Client: The target is prefoldin subunit beta from a Candidatus Woesearchaeota archaeon: MDNVDKETKSKISRLQILEQRINSFILQKQTFQTQLLETENALGEIENSSETYKIVGNIMVSTEKNDLKNELTSKKDVLKLKVKNIEKEENKMREEANVLQKEVLSKIGK

The starting minibinder is: MRVPRVESAIRLPDGRIRAIPSEPVPDAPPEEAALEDENGELKPVYFEPEGNRLVGRVFDTRAELEAYVRERRQ

Predicted starting complex, target first:
């Protein structure tokens, strides 16, 4: 470590930051994937439900199934987009980390 | 004036209520809600986690809900 220049030490520090951020995005992605599965399961259950409700001020009032289906379908699409966007950011950071890792390894004796 | 994160629900075949979605909000969704029955009467509903779902139990009276909650906290 004392034999490496300051640029290489900065790249090592950057790698640690990227690794932490990648791990954070992985956890966030898992949260959205869980919500997506919940939403898909709820859409499947609507077909067998006797009633559907909207909650207004903690009061549950009956609503039409098709209206709820449309709301849940929209939520599903938003969650799919959120997962896709996180995957894009994750891939960008992994590419940067790969480049930095190769540069660091070439300078400290591989 | 806080609106719960739980915006909708469906009636399950066993008569319980599944909340949709179950994402937590900073002030928490109420563990309790009210369901208007056929006669216009409000029946209390108490939500609790069941696996990956938030599921509500409908009670006939407030007293029954309070007894249920008290027993569950022991």
């Amino acid at each position: 470590m004392d034999n490496v220049d300051k640029e290489t030490k900065s790249k090592i520090s950057r790698l640690q930051i990227l690794e932490q951020r990648i791990n954070s995005f992985i956890l966030q992605k898992q949260t959205f994937q869980t919500q997506l599965l919940e939403t898909e399961n709820a859409l499947g259950e609507i077909e067998n439900s006797s009633e559907t409700y909207k909650i207004v001020g903690n009061i549950m009032v009956s609503t039409e199934k098709n209206d709820l289906k449309n709301e849940l379908t929209s939520k599903k699409d938003v969650l799919k987009l959120k997962v896709k966007n996180i995957e894009k950011e994750e891939n960008k950071m992994r590419e940067e980390a790969n480049v930095l890792q190769k540069e660091v390894l070439s300078k400290i004796g591989k | 004036m806080r609106v719960p994160r739980v915006e909708s629900a469906i009636r399950l075949p066993d008569g319980r209520i599944r909340a949709i979605p179950s994402e937590p909000v900073p002030d928490a969704p109420p563990e309790e809600a009210a369901l208007e029955d056929e006669n216009g009467e409000l029946k209390p509903v108490y939500f609790e986690p069941e696996g990956n779902r938030l599921v509500g139990r409908v009670f006939d009276t407030r007293a029954e809900l309070e007894a249920y909650v008290r027993e569950r906290r022991q």

Where do they meet?

Consultant: Binder strand 1 pairs with the target strand around Y53, and strand 3 with the one around M60. Strand 2 lies against the target helix bearing A42 and E45. All structures and binding judgments here come from computation rather than experiment.

Client: What do I10F and A34T do in the first design?

Consultant: Predicted affinity rises, and both enter the running best. On strand 1, I10 touches target E45 and T52, while the larger F10 also reaches A42, I46, S49 and L68, apparently filling the space between helix and strand. On strand 3, T34 keeps the backbone hydrogen bonds to target N58 and M60 and adds contact with I59. Either replacement could be responsible.

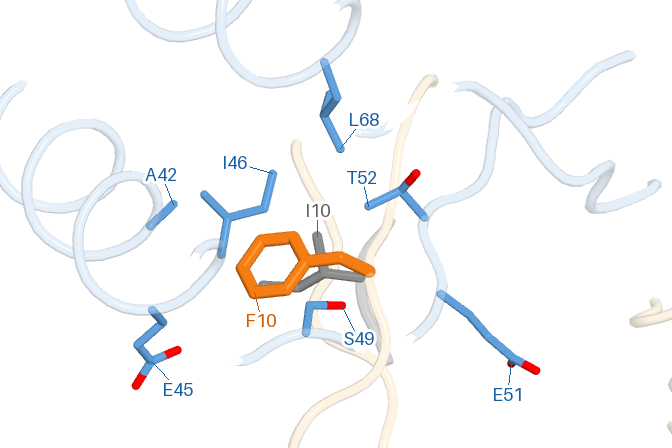
I10F near target A42, E45, I46 and T52, with the old side chain gray, the new orange and target residues blue. Dashes in these pictures mark polar contacts in a single prediction; a bond that most other predictions lack is treated as absent in the text.

Client: How about F10V with A19E?

Consultant: Predicted affinity falls sharply, and the binder cannot be placed reliably. Valine probably underfills the ring's space, though the new charge at 19, a strand 2 position without steady target contact, may also matter.

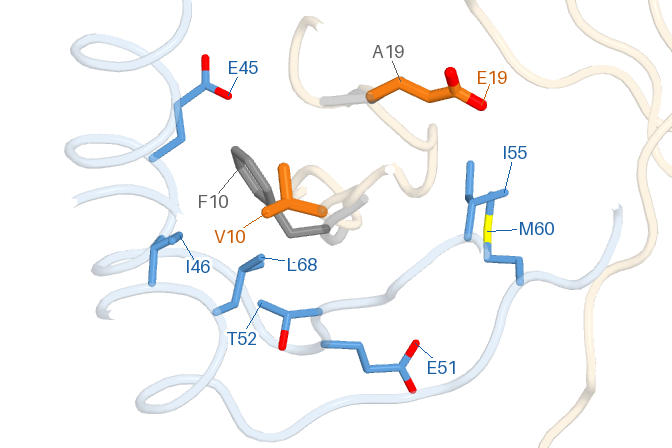
F10V and A19E, with target E45, I46, T52 and M60.

Client: And V25N with E32D?

Consultant: They are expected to hurt badly, leaving the binding mode uncertain. Loop residue V25 has no lasting partner, and strand 3's E32 only grazes target N58, so the contacts don't explain this.

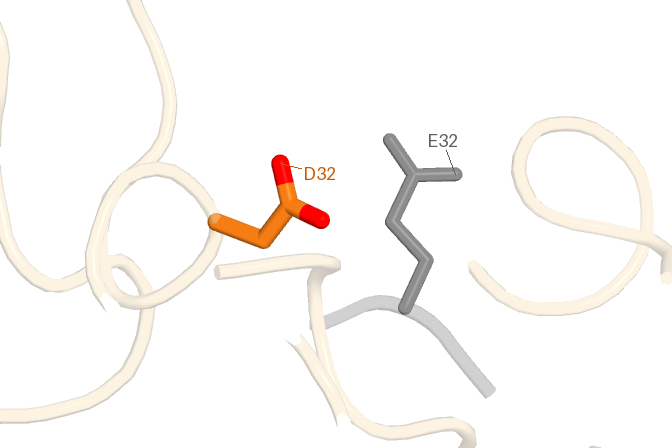
E32D, laid onto the earlier design's pose.

Client: What about F10Y and I20V?

Consultant: Predicted affinity is about level, so neither is kept. Y10 retains most of the ring's contacts and hydrogen-bonds to target E45. On strand 2, I20 rests against target L68 and L72, whereas V20 only brushes A42 and L72. Either ring seems acceptable, although opposing effects could cancel.

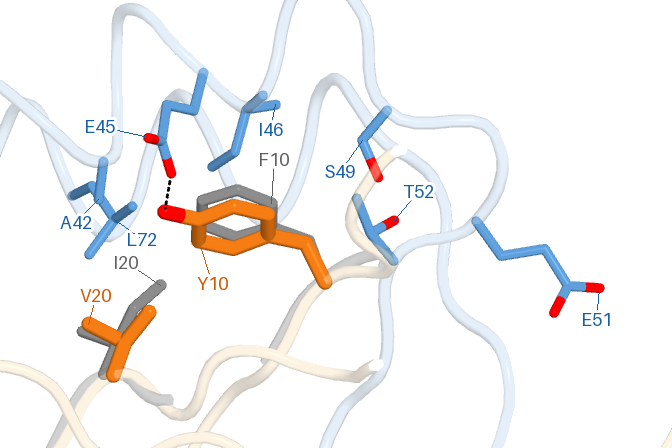
F10Y and I20V near target A42, E45, I46 and L72.

Client: What follows from R11P and N52S?

Consultant: A steep fall in predicted affinity, with no dependable placement. Strand 1's R11 bonds to target S49, E51 and Y53. Proline lacks both its charge and the backbone NH used in strand pairing, a likely cause. The binder's loop residue N52 only skims target T34 and E38.

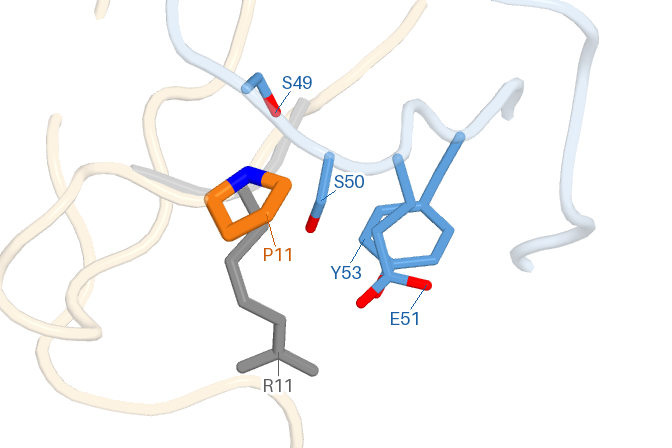
R11P beside target S49, E51 and Y53.

Client: How do F10D and R18A fare?

Consultant: They are expected to hurt greatly, and no convincing complex forms. Aspartate puts negative charge near target E45, while alanine removes strand 2's salt bridge to that residue and hydrogen bonds to target E38 and N41.

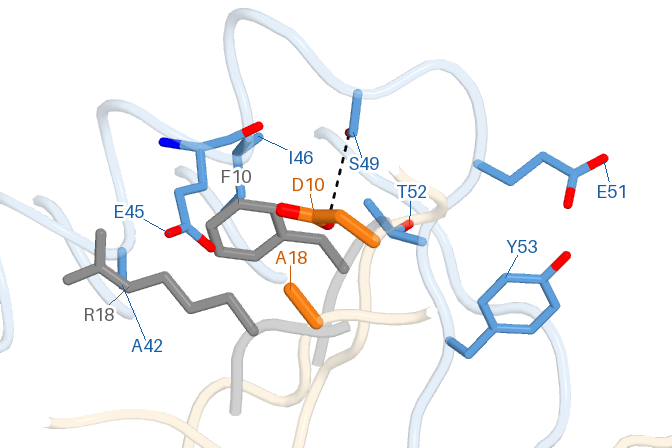
F10D and R18A near target A42, E45 and I46.

Client: And a design with S8G and A33K?

Consultant: Predicted affinity rises, making this the running best. On strand 3, A33 touches only target M60; the longer K33 also lies along I55 and N58 and hydrogen-bonds to the G57 backbone. Strand 1's position 8 makes only faint contacts either way. Lysine's reach is a plausible explanation, but isn't isolated.

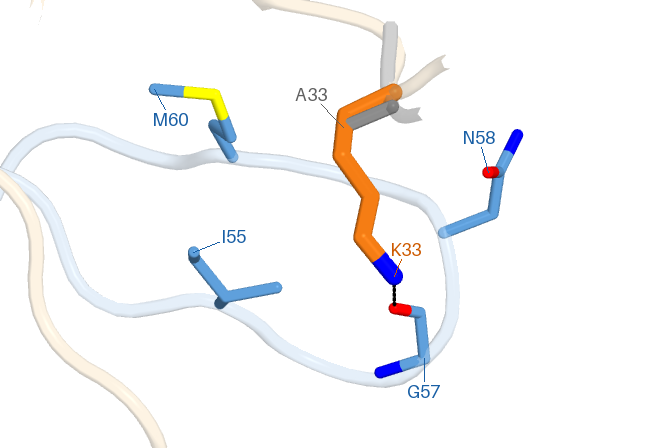
A33K among target I55, G57, N58 and M60.

Client: What of I17V with E23M?

Consultant: This pair is expected to help, and both carry forward. On strand 2, V17 keeps isoleucine's contact with target M60 but gives up Y53. In the loop, M23 brushes target T34 and E38, where E23 has no steady contact, and binder S22 gains a backbone hydrogen bond to E38. Removing an acid near that glutamate may ease repulsion.

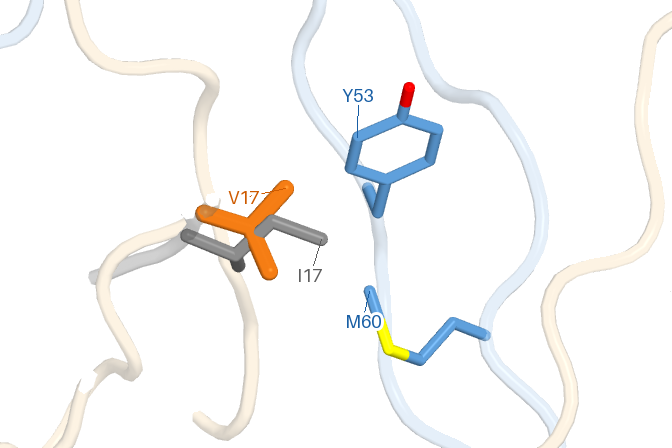
I17V beside target Y53 and M60.

Client: Suppose the replacements are F10N and L35K?

Consultant: Predicted affinity drops steeply, and the placement is unresolved. Both put polar groups at nonpolar contacts: F10 against target A42 and I46, and strand 3's L35 against target Y53 and M60. Burying those groups is probably costly.

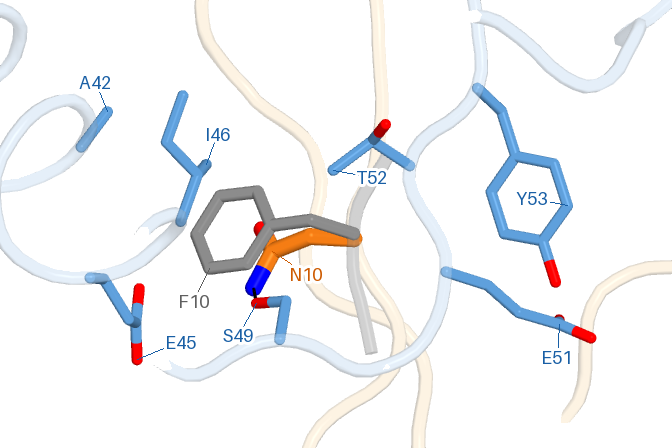
F10N near target A42, E45, I46 and T52.

Client: What happens with P4F and E36Y?

Consultant: They are expected to hurt severely. Loop residue P4 sits against target K75 and V78, while F4 merely grazes Q35. On strand 3, Y36 loses E36's backbone pairing with target M60. The binder shifts, and its M1 and V3 lose contacts, suggesting that at least one ring fits poorly.

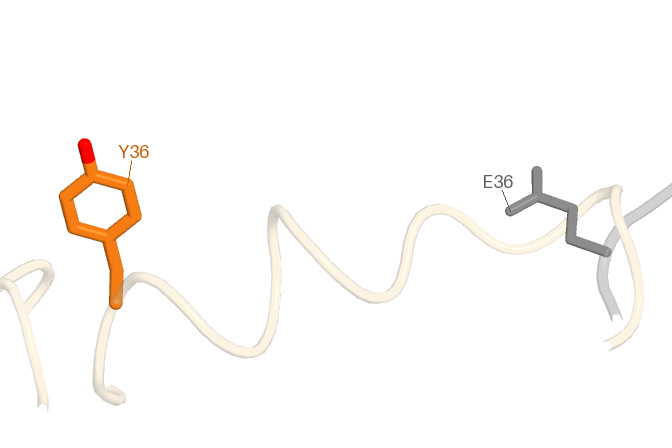
E36Y, with the old binder laid onto the new pose.

Client: And F10D with L35F?

Consultant: Predicted affinity falls far, with no trustworthy arrangement. Aspartate removes the ring beside target I46, and phenylalanine may crowd target Y53 and M60. Their effects can't be separated.

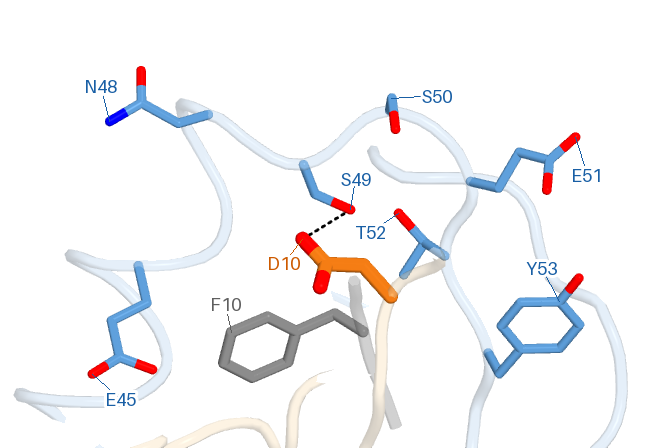
F10D near target E45, S49 and T52.

Client: How do F10D and R18A behave on the current running best?

Consultant: Again they are expected to hurt greatly, and the binder has no settled position. The replacements gained since apparently cannot offset losing both the ring and R18's salt bridge to target E45.

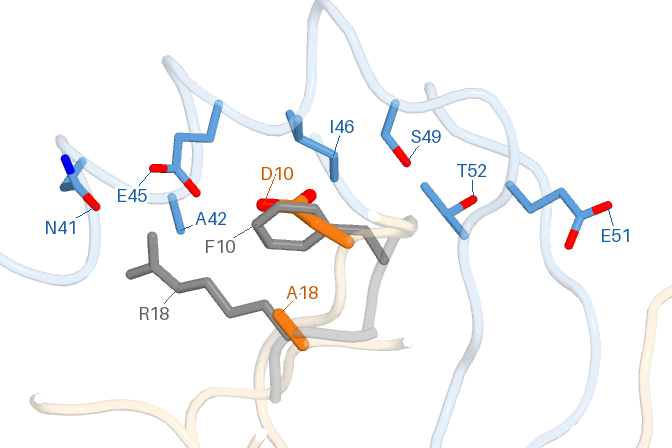
F10D and R18A laid onto the earlier design's pose, near target N41, A42 and E45.

Client: What if F10D comes with T34D?

Consultant: Predicted affinity falls heavily. D10 hydrogen-bonds to target S49 and still touches T52, but loses A42, E45 and I46. D34 keeps its backbone pairing yet loses target I59. The new hydrogen bond seems a poor exchange for that packing.

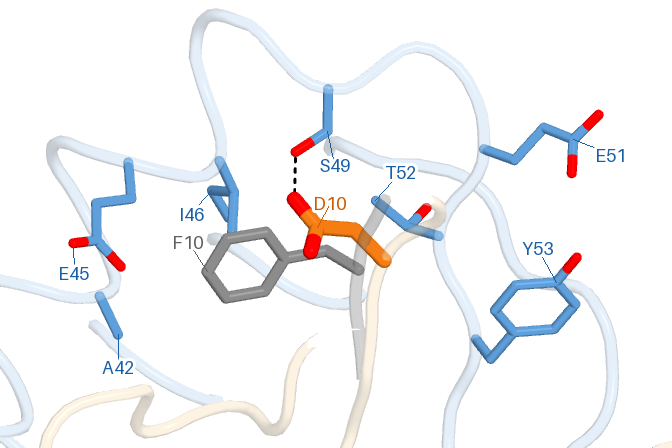
F10D among target A42, E45, I46, S49 and T52.

Client: How about V6K and R11S?

Consultant: They are expected to hurt badly, leaving no clear binding mode. Loop residue V6 nestles against target E71, L72 and K75, where lysine may fit poorly. Serine cannot reproduce R11's salt bridge to target E51 and probably falls short of Y53.

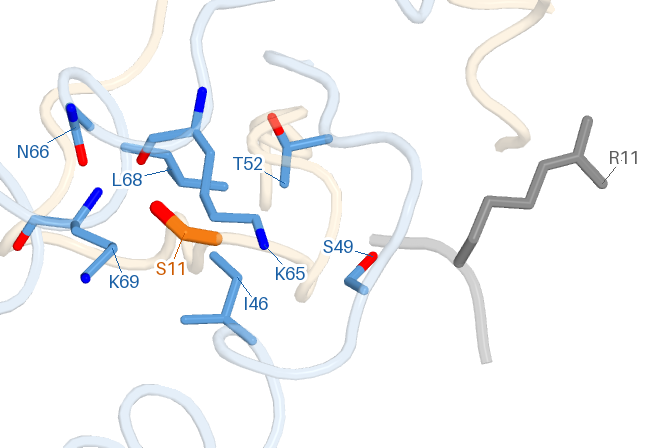
R11S laid onto the earlier design's pose, with target I46, S49, T52 and L68.

Client: And V6A with F10M?

Consultant: Predicted affinity falls, though less drastically. A6 loses target K75 and only skims E71 and L72. M10 preserves contact with target A42, E45, I46 and S49, but not T52. Both stay nonpolar but seem to fill their sites less fully.

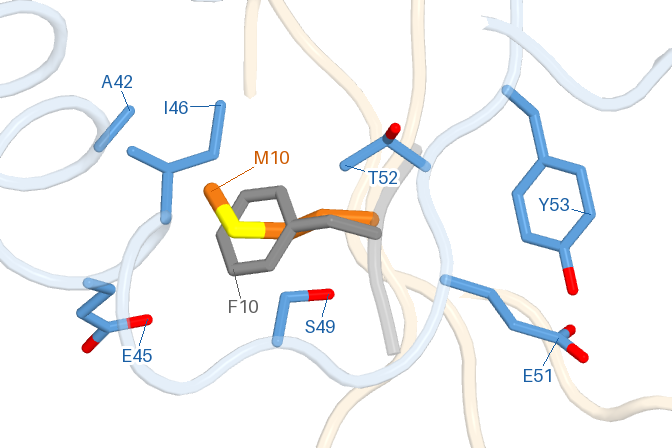
F10M near target A42, I46, S49 and T52.

Client: What do R11K and F47P give?

Consultant: A large fall in predicted affinity, with the binder sitting differently. K11 keeps the bonds to target S49 and E51 but loses Y53. On strand 4, P47 loses phenylalanine's contact with target M60, and proline may also distort the strand.

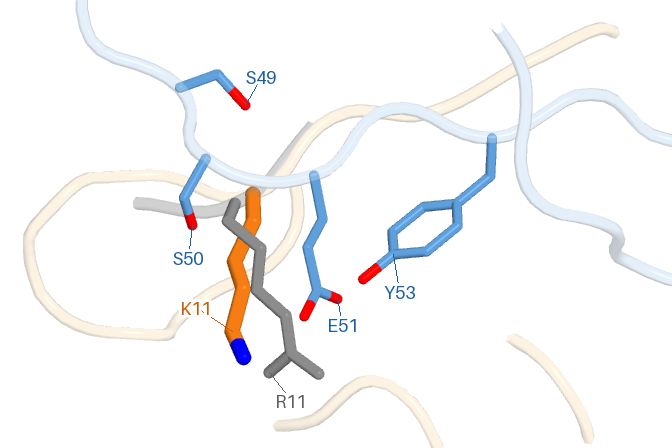
R11K beside target S49, E51 and Y53.

Client: And M23E with T34D?

Consultant: They are expected to hurt severely, and no reliable complex emerges. Glutamate returns near target E38, and aspartate replaces the threonine touching target I59. Repulsion and lost packing are both plausible.

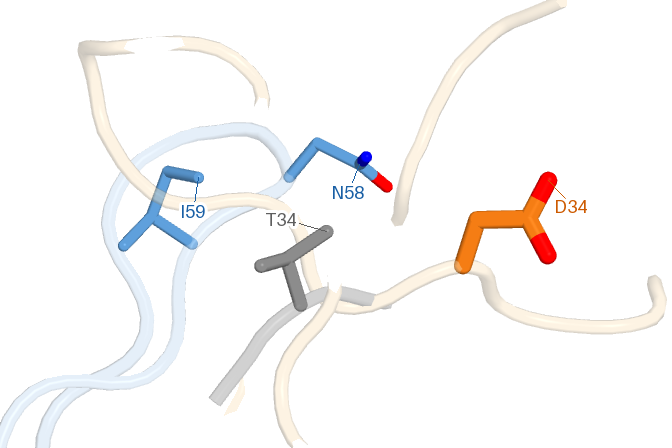
T34D laid onto the earlier design's pose, beside target N58 and I59.

Client: Which design is best overall?

Consultant: The one carrying S8G, I10F, I17V, E23M, A33K and A34T. Its predicted affinity is far above the start's, and its interface is modelled with confidence: MRVPRVEGAFRLPDGRVRAIPSMPVPDAPPEEKTLEDENGELKPVYFEPEGNRLVGRVFDTRAELEAYVRERRQ

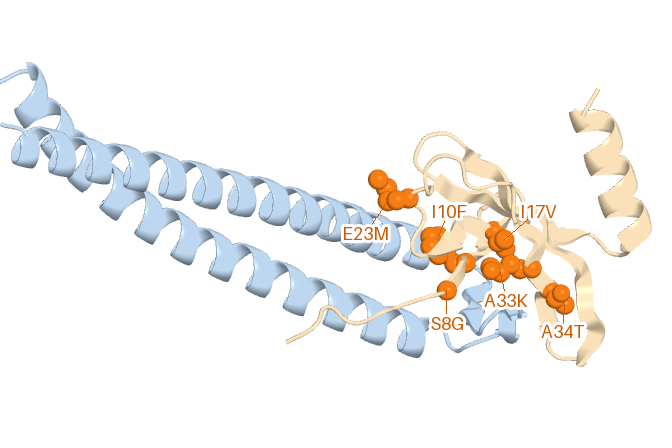
The final complex, target pale blue and binder pale orange, with side chains that differ from the start as orange spheres.

Client: So what does this target want from a binder?

Consultant: The predictions favor backbone pairing along two target stretches: binder 7, 9 and 11 with target I55, Y53 and E51, and binder 34 and 36 around target N58 and M60. They favor an aromatic ring at binder 10, and arginines at 11 and 18 facing target E51 and E45. Binder V17, L35 and F47 give target M60 nonpolar cover, with long K33 and branched T34 adding packing nearby. Binder P4 and V6 fit against the target's K75 helix, and 23 appears better uncharged.

They disfavor small or acidic residues at 10, acid at 34, proline at strand positions 11 and 47, and lysine at 6 or 35. Because the replacements come in pairs, each single-position preference remains an inference.